# Engineering a nanobody against a CarD C-terminal domain-containing protein

The target is a CarD C-terminal domain-containing protein from a Clostridiales bacterium.

Target sequence: MPENWTERYNGNKEKLKTGDLHEIAEIYKGLSIRNNKKNLSTTEKKMLTNAKQVLLSELSDVVGESFENLETKLEKHFNEINLEDIE

Starting nanobody, numbered sequentially along the chain: QVQLQESGGGLVQAGGSLRLSCAASGSISSKGRWGWYRQAPGKEREFVATILGDVLILYADSVKGRFTISRDNAKNTVYLQMNSLKPEDTAVYYCAVSPTGQLIRGLEDLYWGQGTQVTVSS

Every structure and outcome described here is a model's prediction, and none is an experimental measurement.

## 1. Mutant R105Y

Variant R105Y shows a predicted loss in affinity relative to the starting nanobody, which remains the current lead. Arg105, in the binder's CDR3 loop, forms a salt bridge with target Asp61, whereas the mutant cannot be placed reliably on the target. Tyrosine has no positive charge to offer this carboxylate, so the missing ion pair is a likely cause.

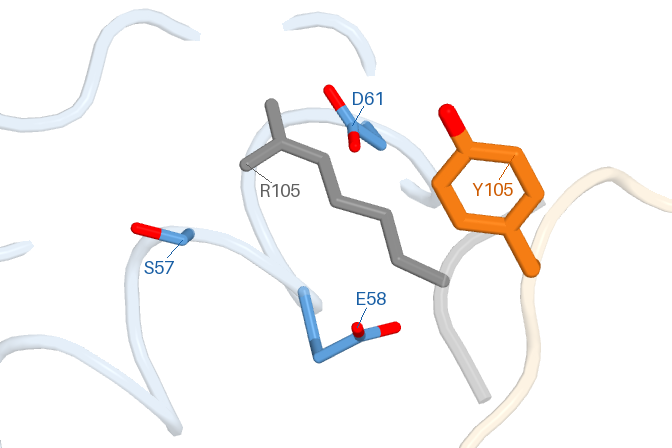
R105Y near target Ser57, Glu58 and Asp61, with the old side chain in gray, the new one in orange and target residues in blue. Each close-up shows one of several predicted models, with close polar atoms joined by dashes; the text counts only contacts that most of the models share.

## 2. Mutant L52F

The sequence containing L52F is predicted to bind more loosely and is set aside. In CDR2, Leu52 rests against target Leu21 and His22, but Phe52 keeps only the Leu21 contact. Both side chains are hydrophobic, which suggests a problem of shape: a flat, rigid ring may not meet both neighbors as branched leucine does.

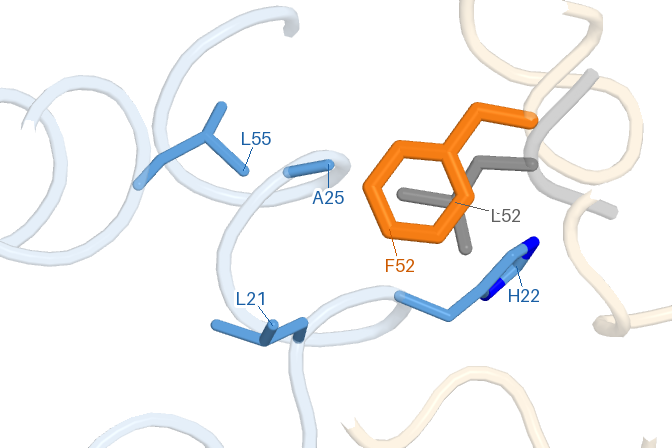
L52F beside target Leu21, His22, Ala25 and Leu55.

## 3. Mutant D54T+L56P

The D54T+L56P pair reduces predicted affinity and is dropped. In the current lead's CDR2, Asp54 hydrogen-bonds to target His22 while lying near the like-charged Glu26, and binder Leu56 grazes target Leu55, Leu59 and Leu74. The mutant has no dependable binding geometry. Threonine may forfeit the hydrogen bond, or proline may distort the loop by restricting its backbone, but the effects cannot be separated.

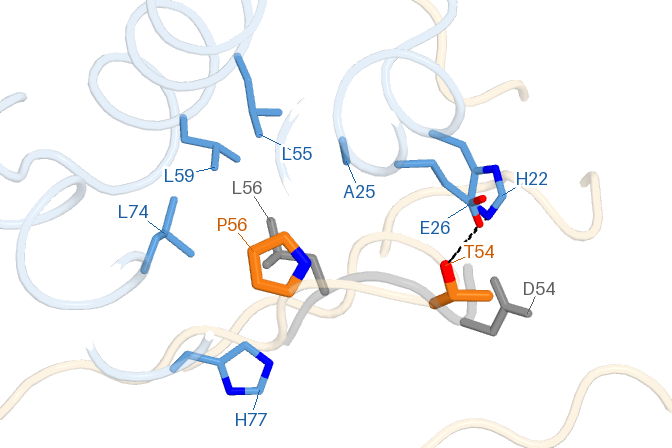
D54T+L56P with nearby target residues, including His22, Glu26, Leu55, Leu59 and Leu74.

## 4. Mutant D54V+L103F

With D54V+L103F, the modelled interaction is undermined, and the current lead stands. Binder Val54 cannot make aspartate's side-chain hydrogen bond and only brushes target His22. In CDR3, Phe103 meets target Leu21 and Glu58, just as leucine does. The lost hydrogen bond is the more visible explanation, although the larger ring could also carry a cost.

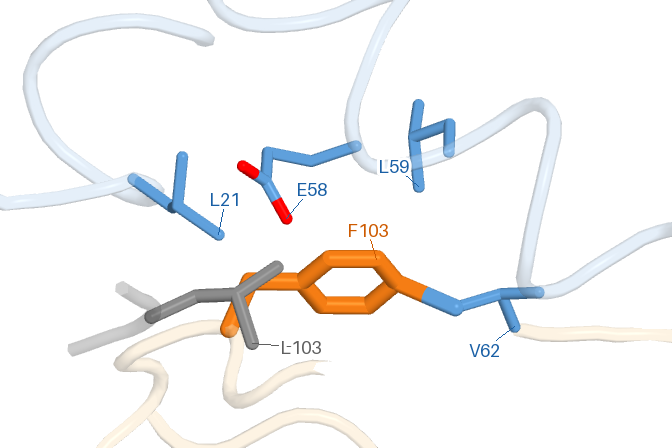
L103F among target Leu21, Glu58, Leu59 and Val62.

## 5. Mutant R33L

The R33L mutant is predicted to perform better than the current lead and takes its place. Arg33 in CDR1 lies against target Val62, which Leu33 scarcely reaches. However, binder Leu103 and Leu107 now close onto that valine. Removing a long, charged side chain plausibly lets CDR3 settle around this hydrophobic spot.

Elsewhere, binder Asp61 is no longer close to the like-charged target Glu65, and binder Gly101 loses its backbone hydrogen bond with target Leu21.

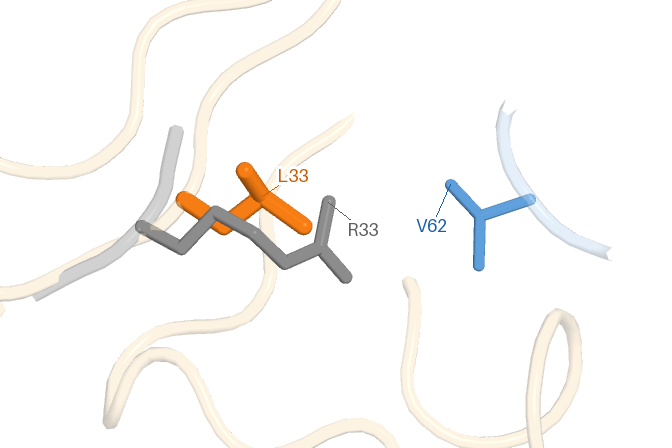
R33L next to target Val62.

## 6. Mutant L33K+G106S

With L33K+G106S applied, binding is expected to fall sharply, so neither mutation is kept. Binder Leu33 and Gly106 both lightly touch target Val62, and the mutant yields no trustworthy pose. Lysine returns a charge to this nonpolar site, but the starting nanobody docks with arginine there, so charge alone seems an incomplete explanation. Serine may also crowd the site or restrict a turn that needs glycine.

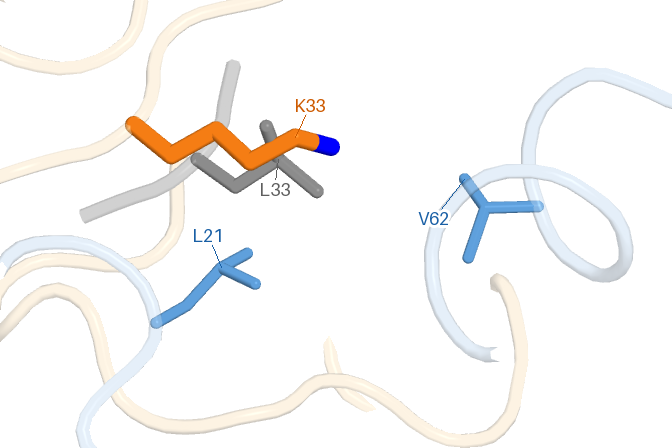
L33K near target Leu21 and Val62.

## 7. Mutant K31R+L103A

Variant K31R+L103A shows essentially no change in computed affinity and is not adopted. In CDR1, Arg31 preserves lysine's contact with target His22 but moves the salt bridge from target Glu23 to Asp20. Binder Ala103 gives up leucine's contacts with target Leu21 and Val62, instead meeting Glu58 and forming a backbone hydrogen bond with Gly19.

The backbones of binder Gly101 and Ile104 gain hydrogen bonds to target Leu21 and Glu58, respectively, while binder Leu56 leaves target Phe78. Gains and losses appear to cancel.

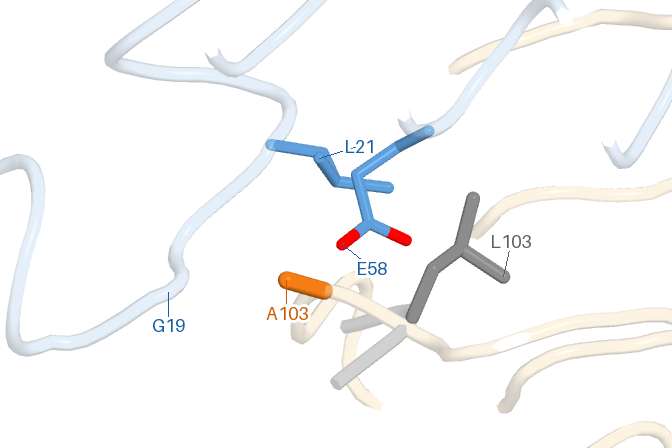
L103A with target Gly19, Leu21 and Glu58, the old binder superimposed on the new pose.

## 8. Mutant K31Y+L103V

The sequence containing K31Y+L103V is predicted to bind about as tightly as the current lead, which is retained. Binder Tyr31 loses lysine's contacts with target His22 and Glu23, and position 103 shifts from target Leu21 and Val62 to Gly19 and Glu58. The backbone of binder Gly101 gains a hydrogen bond to target Asp20.

Meanwhile, binder Asp54 and Val55 lose their hold on target His22, and Val55 loses its backbone bond to target Lys29. The contacts do not explain why these losses cost so little.

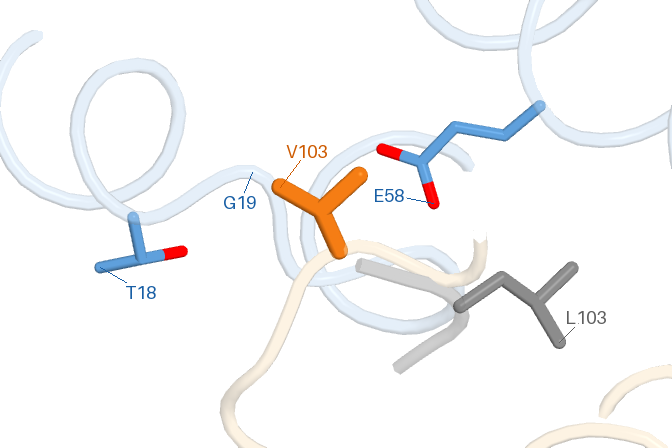
L103V with target Thr18, Gly19 and Glu58, the old binder overlaid on the new pose.

## 9. Mutant Y59N

The Y59N mutation is roughly neutral for predicted affinity and is not carried forward. Tyr59 in CDR2 hydrogen-bonds through its backbone to target Lys73, whereas Asn59 makes only a glancing contact there. Neither the ring nor this bond seems decisive.

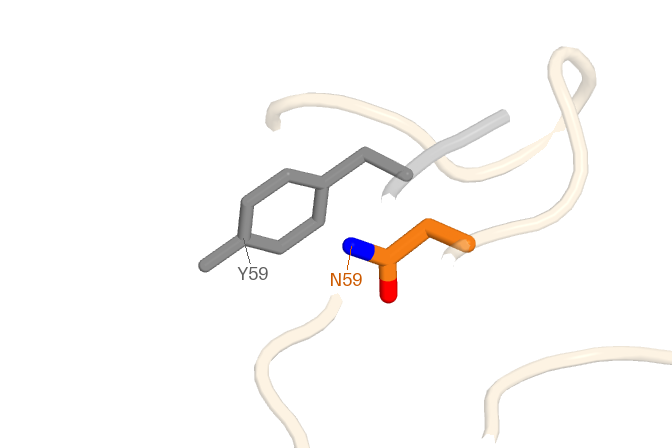
Y59N, with no target residue close enough to be drawn.

## 10. Mutant L103D+L107Q

Owing to L103D+L107Q, the computed interaction is weakened, and the pair is discarded. Both CDR3 leucines cover target Val62, and Leu103 also meets target Leu21. Their replacements only skim the target, Asp103 at Gly19 and Glu58, and Gln107 at Glu58.

Binder Leu33 and Ile104 gain contacts with target Val62 and Val54, respectively, but binder Val55 loses its bond to target Lys29. Plausible costs include removing hydrophobic cover and bringing a carboxylate toward an acidic surface.

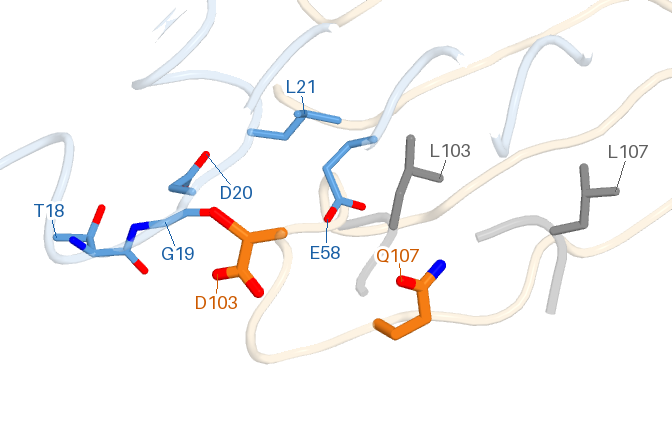
L103D+L107Q near target Gly19, Asp20, Leu21 and Glu58, the old binder superimposed on the new pose.

## 11. Mutant L103V+L107R

The L103V+L107R mutant is predicted to outperform the current lead and replaces it. Binder Val103 gives up target Leu21 but stays against Val62. Binder Arg107 also retains contact with target Val62 and adds a hydrogen bond to its backbone. The gain comes even though binder Asp61 again approaches target Glu65.

Arginine probably suits this site because its hydrocarbon stem can cover valine while its guanidinium group donates to a backbone carbonyl near the helix end. Neither mutation is tested alone, however, so the credit belongs to the pair.

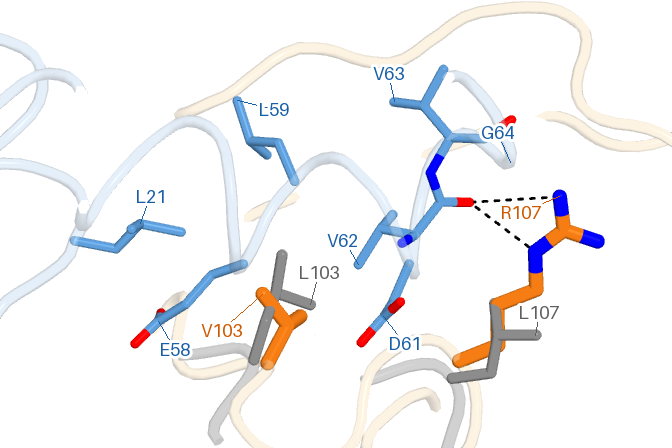
L103V+L107R with nearby target residues, including Leu21, Glu58, Asp61, Val62 and Val63.

## 12. Mutant E108D

With E108D applied, binding is expected to be maintained, and the current lead keeps Glu108. Neither acidic side chain makes a lasting target contact from this CDR3 position, which probably explains why shortening it matters little.

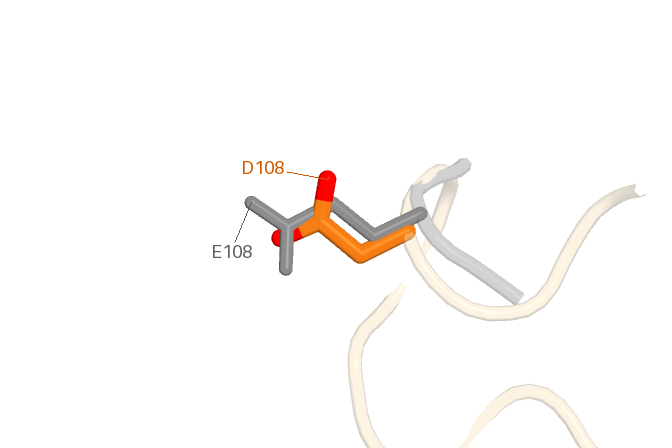
E108D, with no target residue near enough to show.

## 13. Mutant T100N

Variant T100N shows no appreciable change in predicted affinity, so the current lead stands. Neither threonine nor asparagine steadily engages the target from this CDR3 position. Binder Asp61 moves away from target Glu65 without evident benefit, suggesting that their repulsion is minor.

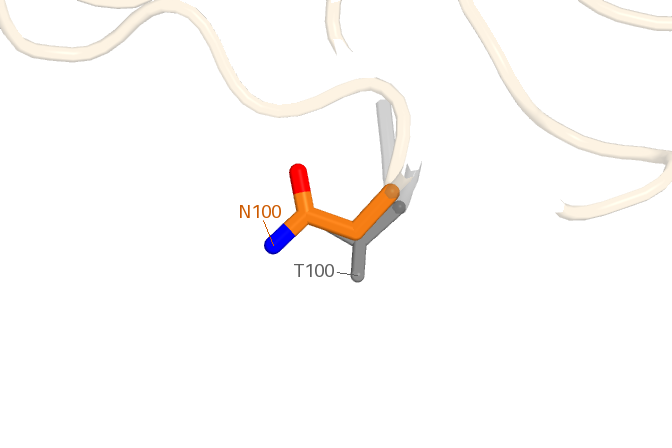
T100N, with no target residue within drawing range.

## 14. Mutant V55G+V103P

The sequence containing V55G+V103P is predicted to bind far more loosely and is rejected. Val55 in CDR2 nestles against His22, Ala25 and Glu26 on a target helix, while glycine leaves only a faint His22 contact. Binder Pro103 trades target Val62 for Gly19, Asp20, Leu21 and Glu58.

Binder Lys31 gains a salt bridge to target Asp20, and binder Gly101 a backbone bond to target Leu21. However, binder Tyr59 and Arg107 lose their respective hydrogen bonds to target Lys73 and Val62. Both lost CDR2 packing and a shifted CDR3 may contribute.

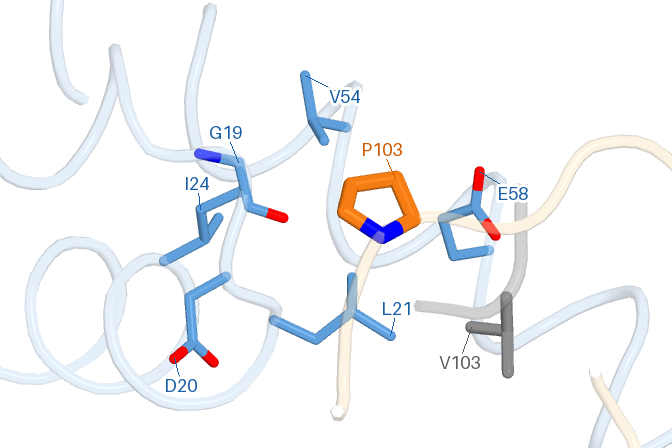
V103P near target Gly19, Asp20, Leu21 and Glu58, the old binder overlaid on the new pose.

## 15. Mutant Q102L

The Q102L mutation greatly reduces predicted affinity and is not kept. Gln102 in CDR3 only grazes target Gly19 and Asp20, and Leu102 similarly grazes Thr18 and Gly19, so local contacts explain little. Farther along the loop, Val103 loses its packing against target Val62, and Arg107 its hydrogen bond to that residue. Binder Asp61 also parts from target Glu65. Leucine may favor a loop arrangement that loosens the grip on target Val62.

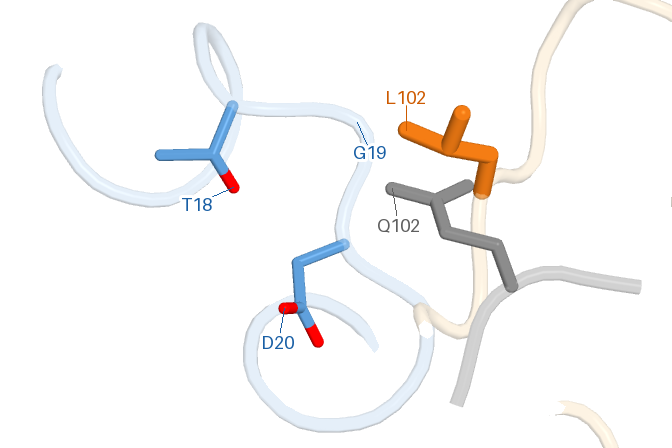
Q102L beside target Thr18, Gly19 and Asp20.

## 16. Mutant L58I+T100N

With L58I+T100N, the modelled interaction is reinforced, and this mutant becomes the current lead. Leu58 in CDR2 rests on target Leu74, whereas Ile58 reaches Val63, Leu70 and Leu74. Binder position 100 still has no stable target contact.

Because T100N alone is neutral in the same background, L58I is the likely source of the gain. Isoleucine has the same mass as leucine but branches nearer the backbone, apparently a better fit for this hydrophobic patch.

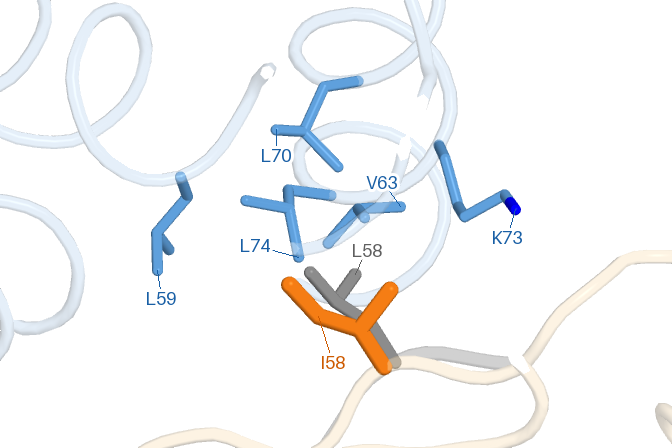
L58I among target Leu59, Val63, Leu70, Lys73 and Leu74.

## 17. Mutant G53D+G101D

The G53D+G101D mutant is predicted to perform worse than the current lead and is set aside. In CDR2, Asp53 turns glycine's slight contact with target His22 into packing and a hydrogen bond. Its neighbor Asp54 loses its own bond to that histidine, leaves target Glu26 and gains a backbone bond to target Lys29.

In CDR3, Asp101 forms a backbone bond with target Leu21, which glycine only brushes, but brings its charge near target Asp20. Binder Ile104 also replaces Val103 against target Val62. Repulsion or lost glycine flexibility may outweigh the new bonds.

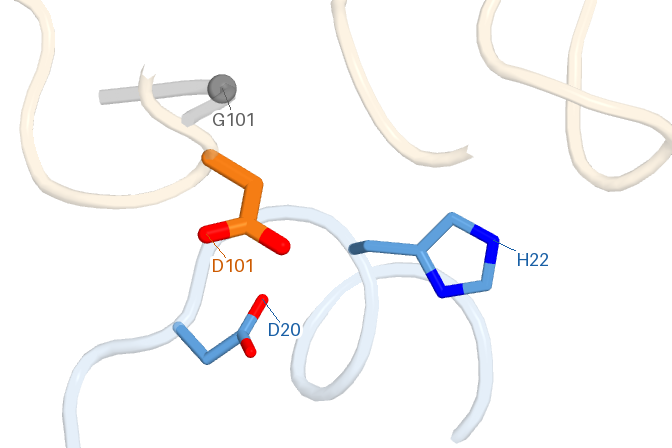
G101D near target Asp20 and His22.

## 18. Mutant V55Y

With V55Y applied, binding is expected to be greatly reduced, and the current lead keeps valine. Binder Tyr55 retains contact with target Ala25 and Glu26, lies against Lys29 and Phe78, and forms hydrogen bonds with Glu26 and His77. Yet it lacks valine's contact with target His22 and backbone bond to Lys29, and binder Asp54 loses its bond to target His22.

Binder Asp54 and Asp61 both move away from like charges on the target, without rescuing the mutant. The bulky ring probably pushes CDR2 out of its preferred position.

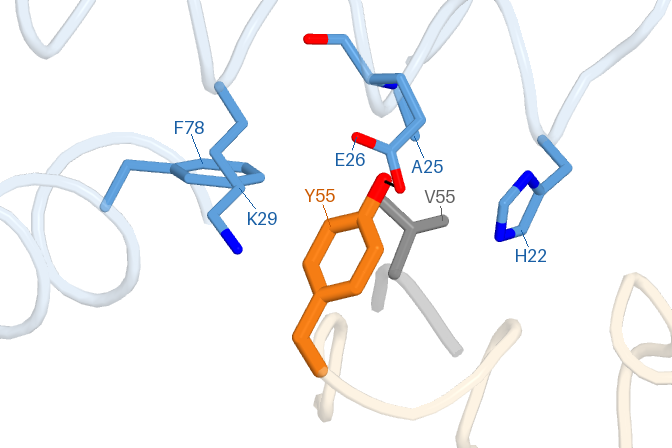
V55Y among target His22, Ala25, Glu26, Lys29 and Phe78.

## The final design

The best design is mutant 16, which carries R33L+L58I+T100N+L103V+L107R relative to the start. It is predicted to bind far better than the starting nanobody, and its interface is modelled with confidence.

Final sequence: QVQLQESGGGLVQAGGSLRLSCAASGSISSKGLWGWYRQAPGKEREFVATILGDVLIIYADSVKGRFTISRDNAKNTVYLQMNSLKPEDTAVYYCAVSPNGQVIRGREDLYWGQGTQVTVSS

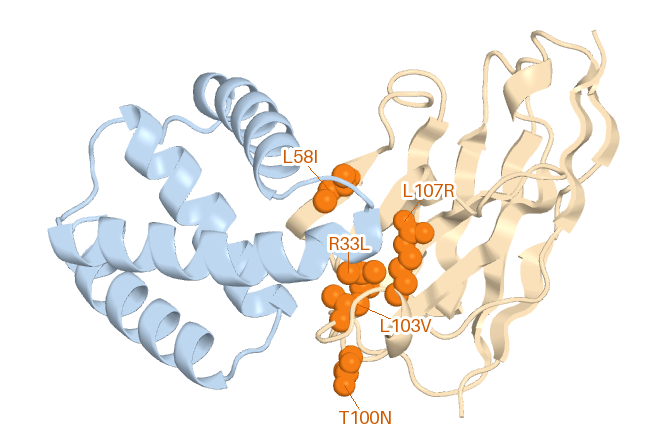
The final complex, with the target in pale blue, the binder in pale orange and side chains that differ from the start as orange spheres.

## What this target wants from a binder

The predictions favor medium-sized aliphatic side chains in CDR2. Binder Leu52 and Val55 fit the target helix around His22, while binder Leu56 and Ile58 cover target Val63, Leu70, Leu74 and Phe78. Polar contacts border this core: binder Lys31 pairs with target Glu23, binder Asp54 with target His22, and binder Tyr59 and Asp61 with target Lys73. Binder positions 31, 59, 100 and 108 tolerate the replacements tried.

Around target Val62, the predictions favor a binder with leucine at 33 and the combination of Val103 and Arg107. The arginine hydrogen-bonds to the backbone of target Asp61 and Val62, while framework Tyr37 bonds to target Val62 and framework Phe47 covers target Val63. The binder's Gln102 and Arg105 are also worth keeping, although neither is a main contact in the final model.

The predictions disfavor the aromatic replacements tried at binder positions 52, 55 and 105, and leucine at 102. With less certainty, since these mutations come in pairs, they also disfavor removing Asp54 or the Val55 side chain, introducing loop prolines, replacing loop glycines, and adding acidic groups near target Asp20 or Glu58.